# Substitutions in a minibinder against an Adhaeribacter YceI-like protein

An arginine on a β-strand, with glutamates and a largely hydrophobic loop nearby, marks the site studied here on the lipid/polyisoprenoid-binding YceI-like domain-containing protein from Adhaeribacter. A 72-residue minibinder faces this surface with two helices. All structures and binding effects described here come from computation, not from experiment.

Target sequence: MNRTVFVFFIGVFLAFSGCKQIDKLLTFNINRSQTITVPKEAVIPNLGVLGPPVVISADTKEEFRRQNTAAELVKDVVVTKIVMNVESPANEDFGFLKEVELLLAADNLPEVSIAYLKNIPADAGKTLELTSNNVKLDKYIKAPSITLRTRGTADEVVLNDVTVKVDITFRVTADPL

Starting binder sequence: SKRLEALKTQYADLDEMEKSQQKAIDELLEEGGDEDDEEYVRLNNSIQEKKSFKIQTQQAIDALEAAEKASQ

Backbone model:
Amino acid sequence: MNRTVFVFFIGVFLAFSGCKQIDKLLTFNINRSQTITVPKEAVIPNLGVLGPPVVISADTKEEFRRQNTAAELVKDVVVTKIVMNVESPANEDFGFLKEVELLLAADNLPEVSIAYLKNIPADAGKTLELTSNNVKLDKYIKAPSITLRTRGTADEVVLNDVTVKVDITFRVTADPL
Amino acid sequence: SKRLEALKTQYADLDEMEKSQQKAIDELLEEGGDEDDEEYVRLNNSIQEKKSFKIQTQQAIDALEAAEKASQ
């Protein structure tokens, strides 16, 4: 009843504690930014406009390592925040759009709509926060290269090419190393 | 014109995106998926949207070409 009982009790506690640690997941953000320039000639009122593709910097390997995980341990990725800002011209805002979509693609993966905003008011400013479609993006964030496009419907012409900065926050859930 | 070039580029890009999405549907069905899968529904809806945008884009191309010919 002396040392033998004590050793068994300690062993039971360690096994239980280990199981709880194994079930704990890591959650962290990855932030990415890119600019997209839509030529003025492509903006025709009441017509869908598809912006050109741009590559998002996807140096996620180092980010996963800093978070004590790896790509193969990633369980889930979703977009939690999407912000668009007009960078140029200085006198342009989002009032020319009725709606906008943000599309993501990667090699051997289909295009998917990750965010949107509808019913954009004519007095919209230079900043839009889009609504996430909460699409599971773990395959896309792991790809060697991912591309971003905008698609929108305009309700007026623009006088100059419009450059928009897109800031995306991905929430990652992963097992630890 | 620059506008006509932009419209023709948009049409080609929409066509490529549609084909990529159709390929993804074909692969899903080959792997045992069916039309009730959420991925199938999402891809199919997006394909139909691309077809509609292609039609609208082609109509804008035709209108612009007609307007340019009439003004020569």

Each round alters the working design, meaning the best so far, and is judged against it. All substitutions are in the binder.

## Round 1: Q21I/L43R

Q21I/L43R greatly reduces predicted binding. In the starting design, Q21 on helix 1 hydrogen bonds to target E111, including its backbone, and L43 on helix 2 rests against target P110. Isoleucine cannot form those side-chain hydrogen bonds, and arginine brings a charge to a nonpolar contact. Either could be responsible, but the variant has no reliable placement on the target and is discarded.

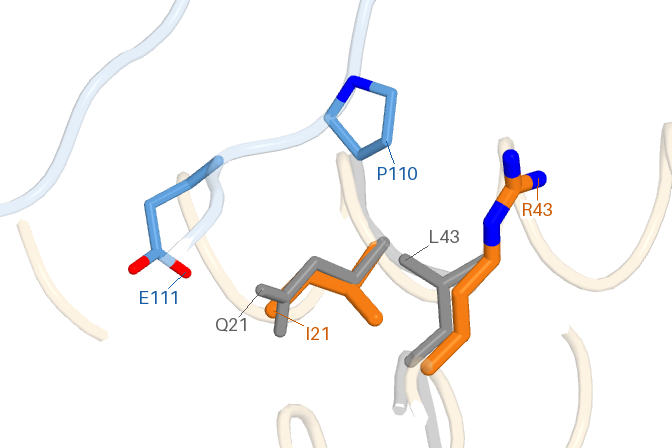
Q21I/L43R overlaid on the earlier design's pose near target P110 and E111, with old side chains in gray, new ones in orange and target residues in blue. These views use one predicted model apiece and draw its polar contacts as dashes; the text counts only contacts that most of the models share.

## Round 2: A6N

With A6N, predicted affinity decreases sharply. A6 on helix 1 sits against target A42, while the asparagine variant yields no dependable complex. A larger, polar side chain may be hard to fit in this particular design, although the contacts do not establish why. Alanine stays.

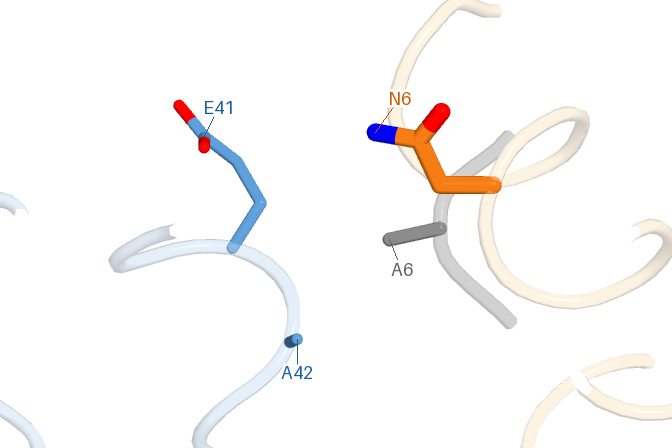
A6N overlaid on the earlier design's pose, beside target E41 and A42.

## Round 3: L43V/K50M

L43V/K50M leaves predicted binding essentially unchanged. The shorter valine only grazes target P110. Methionine gives up the salt bridge from K50 on helix 2 to target E111 and lightly brushes target R151. Elsewhere, binder Q21 gains packing against target P110, and binder Q10 loses its packing against target V49. The lysine's salt bridge appears dispensable, but the pair is not adopted.

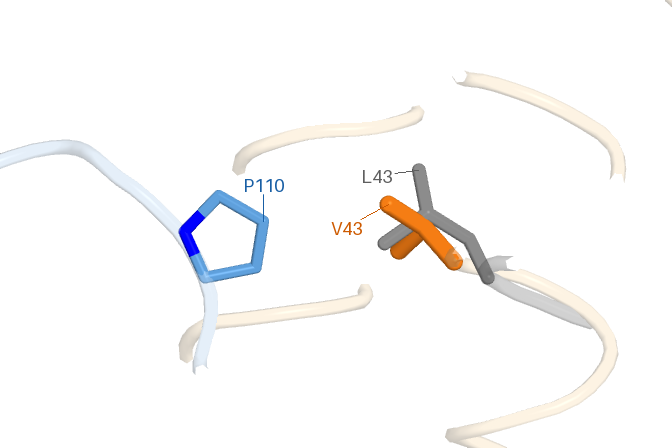
L43V beside target P110.

## Round 4: M17I/R42T/F53R

Predicted binding is much reduced by M17I/R42T/F53R. Beforehand, M17 on helix 1 lies against target L50 and E111. On helix 2, R42 skims target V112, and F53 covers target G48 and R151. The variant cannot be placed with confidence and is dropped. Branched isoleucine may lack methionine's reach, and the new arginine may repel target R151, but neither effect is isolated.

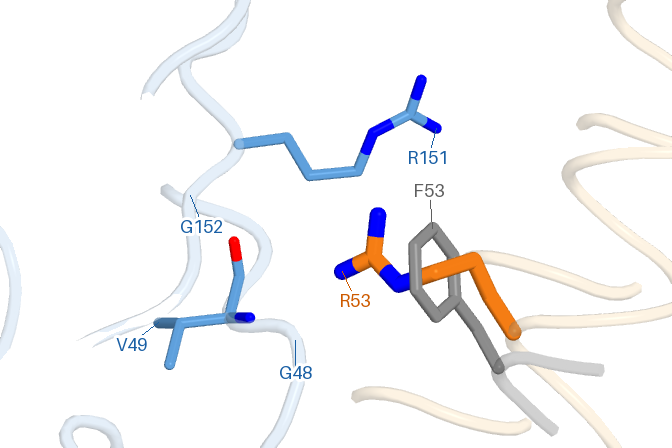
F53R with target G48, V49, R151 and G152.

## Round 5: R42N

After R42N, predicted affinity is about the same. The arginine makes only glancing contact with target V112, and asparagine makes no lasting contact, consistent with a peripheral position. The starting sequence remains the working design.

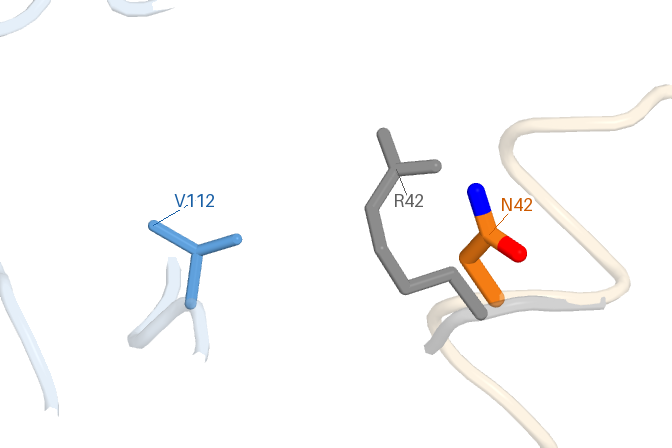
R42N near target V112.

## Round 6: Q10V/S20L

Q10V/S20L causes a large decrease in predicted affinity. Q10 on helix 1 hydrogen bonds to the backbone of target G48 and L50 while lying against V49 and L50. S20, further along the helix, only brushes target L109 and P110. Valine has no amide to offer the loop backbone, a plausible cause, though S20L may contribute. No trustworthy complex emerges, and neither substitution is kept.

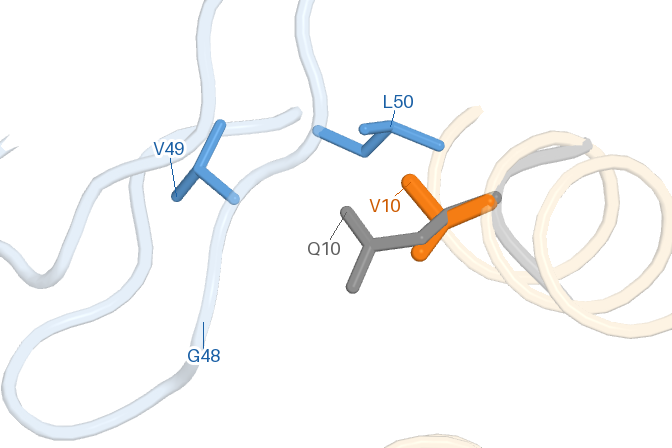
Q10V overlaid on the earlier design's pose, with target G48, V49 and L50.

## Round 7: S20D/R42N/K50E

S20D/R42N/K50E improves predicted binding. The charge reversal at binder position 50 exchanges a salt bridge with target E111 for one with target R151, and binder Q56 gains a hydrogen bond to the backbone of target G48. D20 has only marginal contact with target P110, and N42 has no steady partner.

The new salt bridge is an attractive explanation, since R42N alone made little difference, but the effect of K50E cannot be separated from that of S20D. All three substitutions enter the working design.

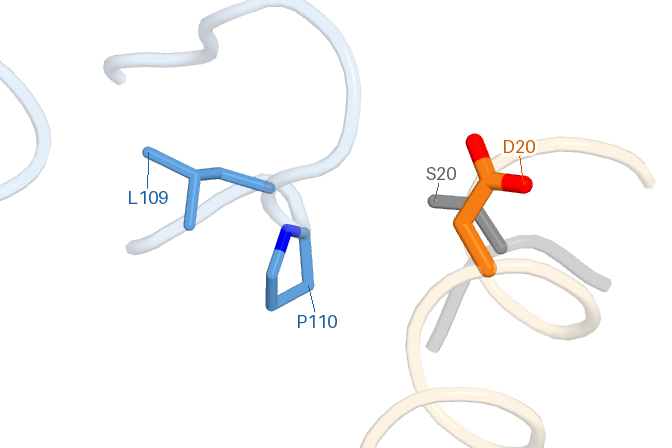
S20D beside target L109 and P110.

## Round 8: A6P/L14F/E49K

Under A6P/L14F/E49K, predicted binding is strongly reduced. Proline loses the light contact that A6 now has with target E41 and A42, while F14 still meets target L50. On helix 2, E49 pairs with target R151 but lies near the like-charged target E101. Lysine reverses this arrangement, pairing with E101 while facing the positive charge of R151.

Binder K2, R3 and Q10 also lose packing against target E41, I44 and V49, respectively. That pattern suggests proline distorts the start of helix 1, although the other substitutions may share the blame. The set is rejected.

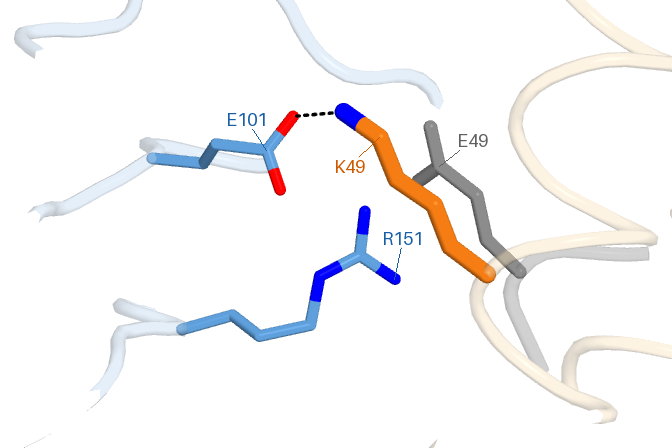
E49K with target E101 and R151.

## Round 9: L7A/D13A/E50L

Predicted affinity decreases steeply with L7A/D13A/E50L. In the working design, L7 contacts target I44, D13 lies against target R149 in a salt bridge, and E50 pairs with target R151. The substitutions trim a hydrophobic side chain and remove acidic partners of both arginines. Any of these losses could explain why the variant finds no convincing binding mode, and it is set aside.

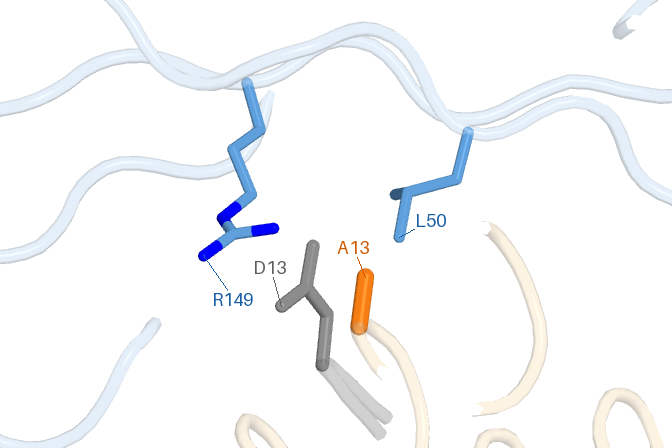
D13A with target L50 and R149.

## Round 10: F53N

F53N increases predicted affinity. The phenylalanine ring lies against target G48 and R151, whereas asparagine just reaches R151, and binder Q56 loses its hydrogen bond to the G48 backbone. These lost contacts do not explain the gain. A small polar residue may simply suit a spot between a loop backbone and a charged side chain. N53 is carried forward.

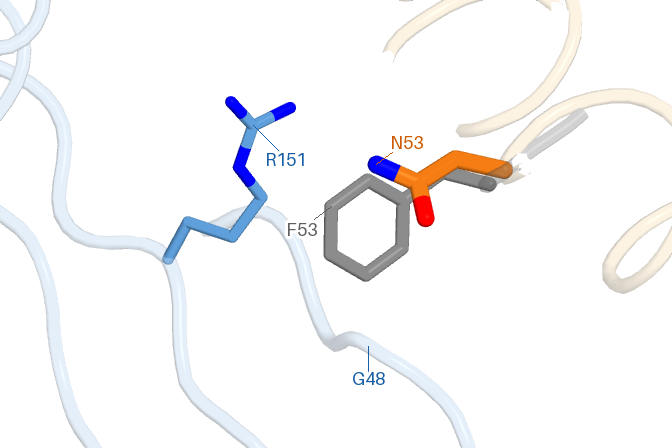
F53N with target G48 and R151.

## Round 11: R3L/Q56L

R3L/Q56L reduces predicted binding. R3, near the start of helix 1, hydrogen bonds to the backbone of target E41 and lies against both E41 and I44. Leucine retains only the I44 contact, and binder K2, A6 and L7 lose their packing as well. Position 56 grazes target L47 before and after. The losses cluster around R3L, suggesting a loosened helix end, though Q56L is not ruled out. Neither is retained.

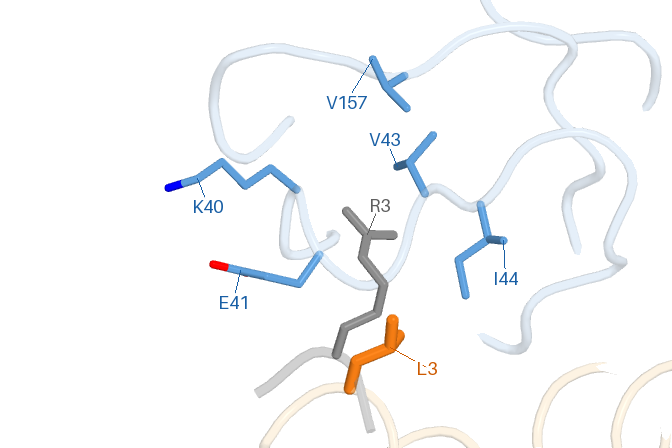
R3L with target K40, E41, V43, I44 and V157.

## Round 12: R3H

With R3H, predicted affinity decreases. Histidine preserves the backbone hydrogen bond and packing at target E41 but loses target I44, the converse of leucine. Arginine may do better than either because it combines a long aliphatic stem with a polar tip. R3 stays.

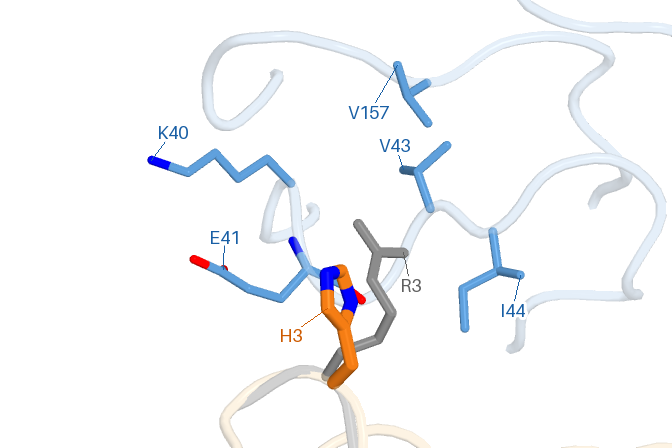
R3H with target K40, E41, V43, I44 and V157.

## Round 13: Q10W/E49L

Q10W/E49L leaves predicted binding greatly reduced. Bulky tryptophan replaces the glutamine that bonds to the backbone of target G48 and L50, and leucine removes the acid lying near target R151 and E101. The variant has no reliable bound structure and is dropped. As in round 6, losing Q10 is a likely cause, but neither round tests it alone.

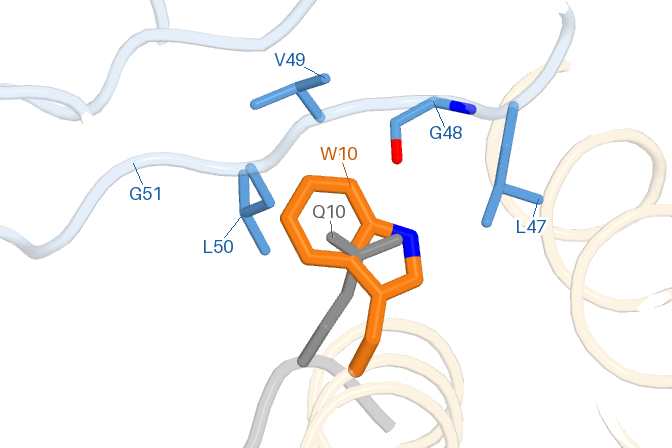
Q10W with target L47, G48, V49, L50 and G51.

## Round 14: A6N/E49Y

Predicted binding is improved by A6N/E49Y. N6 sits against target A42, as alanine did. Y49 trades the salt bridge with target R151 for packing against the same residue and removes the negative charge near target E101. Binder N53 also gains a hydrogen bond to the backbone of target G48.

An aromatic ring can lie favorably against arginine without repelling a nearby glutamate, which may account for the gain. A6N alone was strongly unfavorable in round 2, so its effect appears to depend on the surrounding sequence, and whether it helps here is unknown. Both substitutions join the working design.

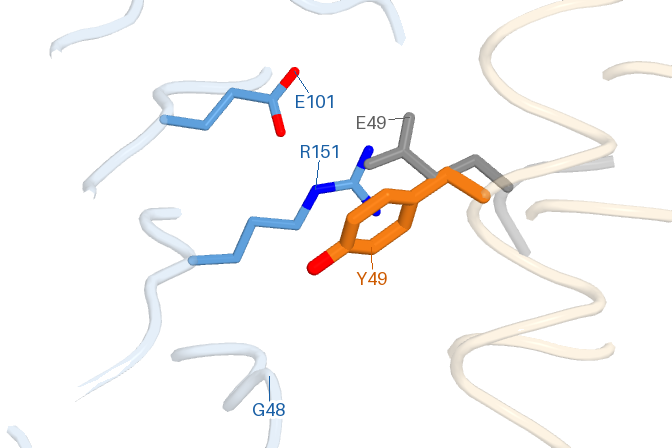
E49Y with target G48, E101 and R151.

## Round 15: L43D/A60K

L43D/A60K sharply decreases predicted affinity. L43 rests on target P110, and A60, further along helix 2, lightly touches target L47. Both substitutions put charge beside nonpolar loop residues, which may be costly if it is shielded from water. The variant has no dependable placement to confirm this and is not kept.

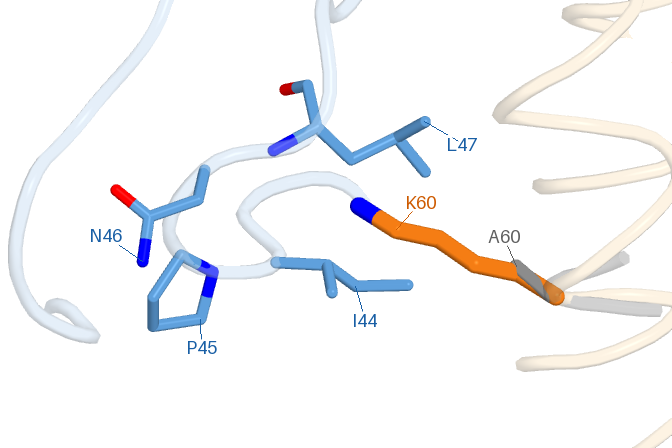
A60K overlaid on the earlier design's pose, with target I44, P45, N46 and L47.

## Round 16: I25L

Predicted binding is effectively unchanged by I25L. Neither side chain at this helix 1 position keeps contact with the target, so a conservative exchange probably leaves the interface undisturbed. The working design retains I25.

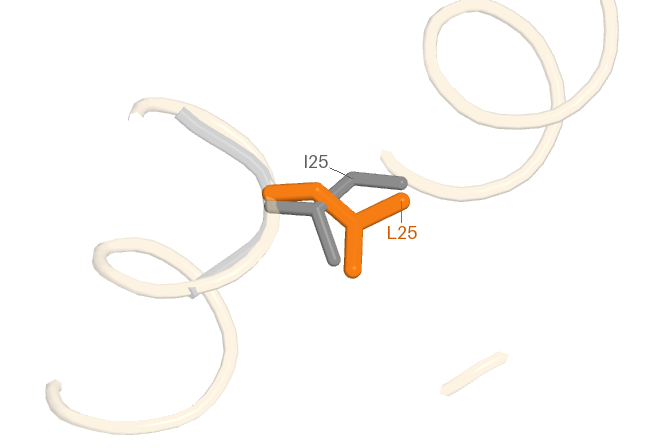
I25L, with no target residue close enough to be drawn.

## Round 17: L14I

L14I produces a large decrease in predicted affinity. Leucine on helix 1 packs against target L50, which isoleucine hardly reaches. Binder Q21 and N53 lose their hydrogen bonds to the backbone of target E111 and G48, respectively, although binder R3 gains one to the backbone of target V43. Moving the side-chain branch closer to the helix seems to alter how the whole binder sits. L14 is retained.

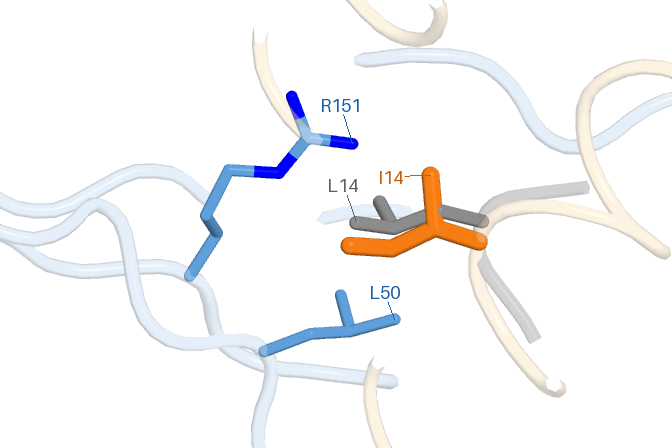
L14I with target L50 and R151.

## Round 18: L43E/A60I

With L43E/A60I, predicted binding is heavily reduced. Glutamate replaces the leucine on target P110, and isoleucine adds bulk where alanine skims target L47. No credible complex results, and the pair is discarded. Arginine, aspartate and glutamate at binder position 43 all accompany large losses, whereas valine is tolerated. This suggests a need for a nonpolar residue, although each comes with a second substitution.

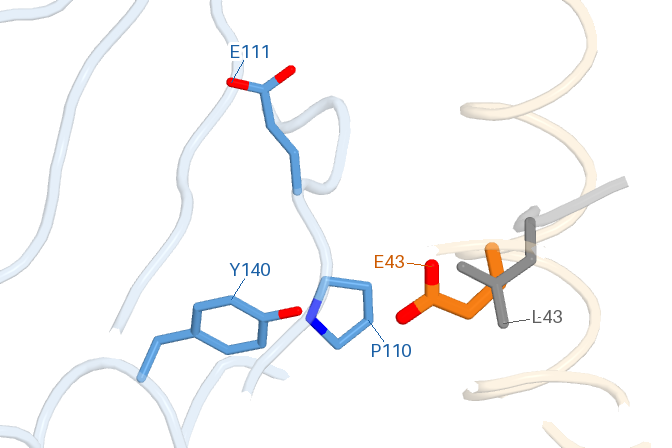
L43E with target P110, E111 and Y140.

## The final design

The best design overall is that of round 14, which carries A6N/S20D/R42N/E49Y/K50E/F53N. Its predicted binding is greatly improved over the start, and its interface is modelled with confidence.

Final binder sequence: SKRLENLKTQYADLDEMEKDQQKAIDELLEEGGDEDDEEYVNLNNSIQYEKSNKIQTQQAIDALEAAEKASQ

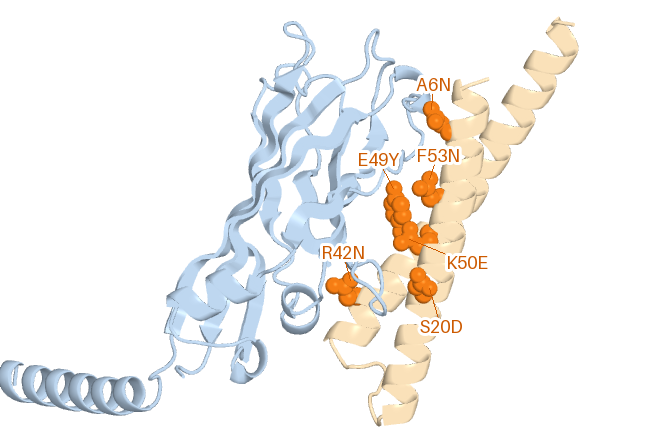
The whole final complex, with the target in pale blue, the binder in pale orange and side chains that differ from the start as orange spheres.

## What this target wants from a binder

The predictions favor a helix 1 that combines nonpolar packing with hydrogen bonds to the target's loop backbones. Glutamines at binder positions 10 and 21 supply those bonds, the first to target G48 and L50 and the second to E111. Target L50 also meets binder M17 and L14, where leucine is clearly preferred to isoleucine. Binder R3 and L7 cover target I44, and the acidic D13 pairs with target R149. Of these preferences, only those at positions 3 and 14 rest on single substitutions.

On helix 2, the favored arrangement offers target R151 an aromatic ring at binder position 49 and an acid at 50. A small amide at 53 faces the backbone of target G48, and a nonpolar residue at 43 meets target P110. Binder positions 25 and 42 tolerate the changes tried.

The predictions disfavor leucine or histidine at binder position 3 and isoleucine at 14. With less certainty, because the substitutions come in groups, they also argue against replacing Q10, removing the acids that face the target's arginines, or placing proline at 6, a charge at 43 or arginine at 53.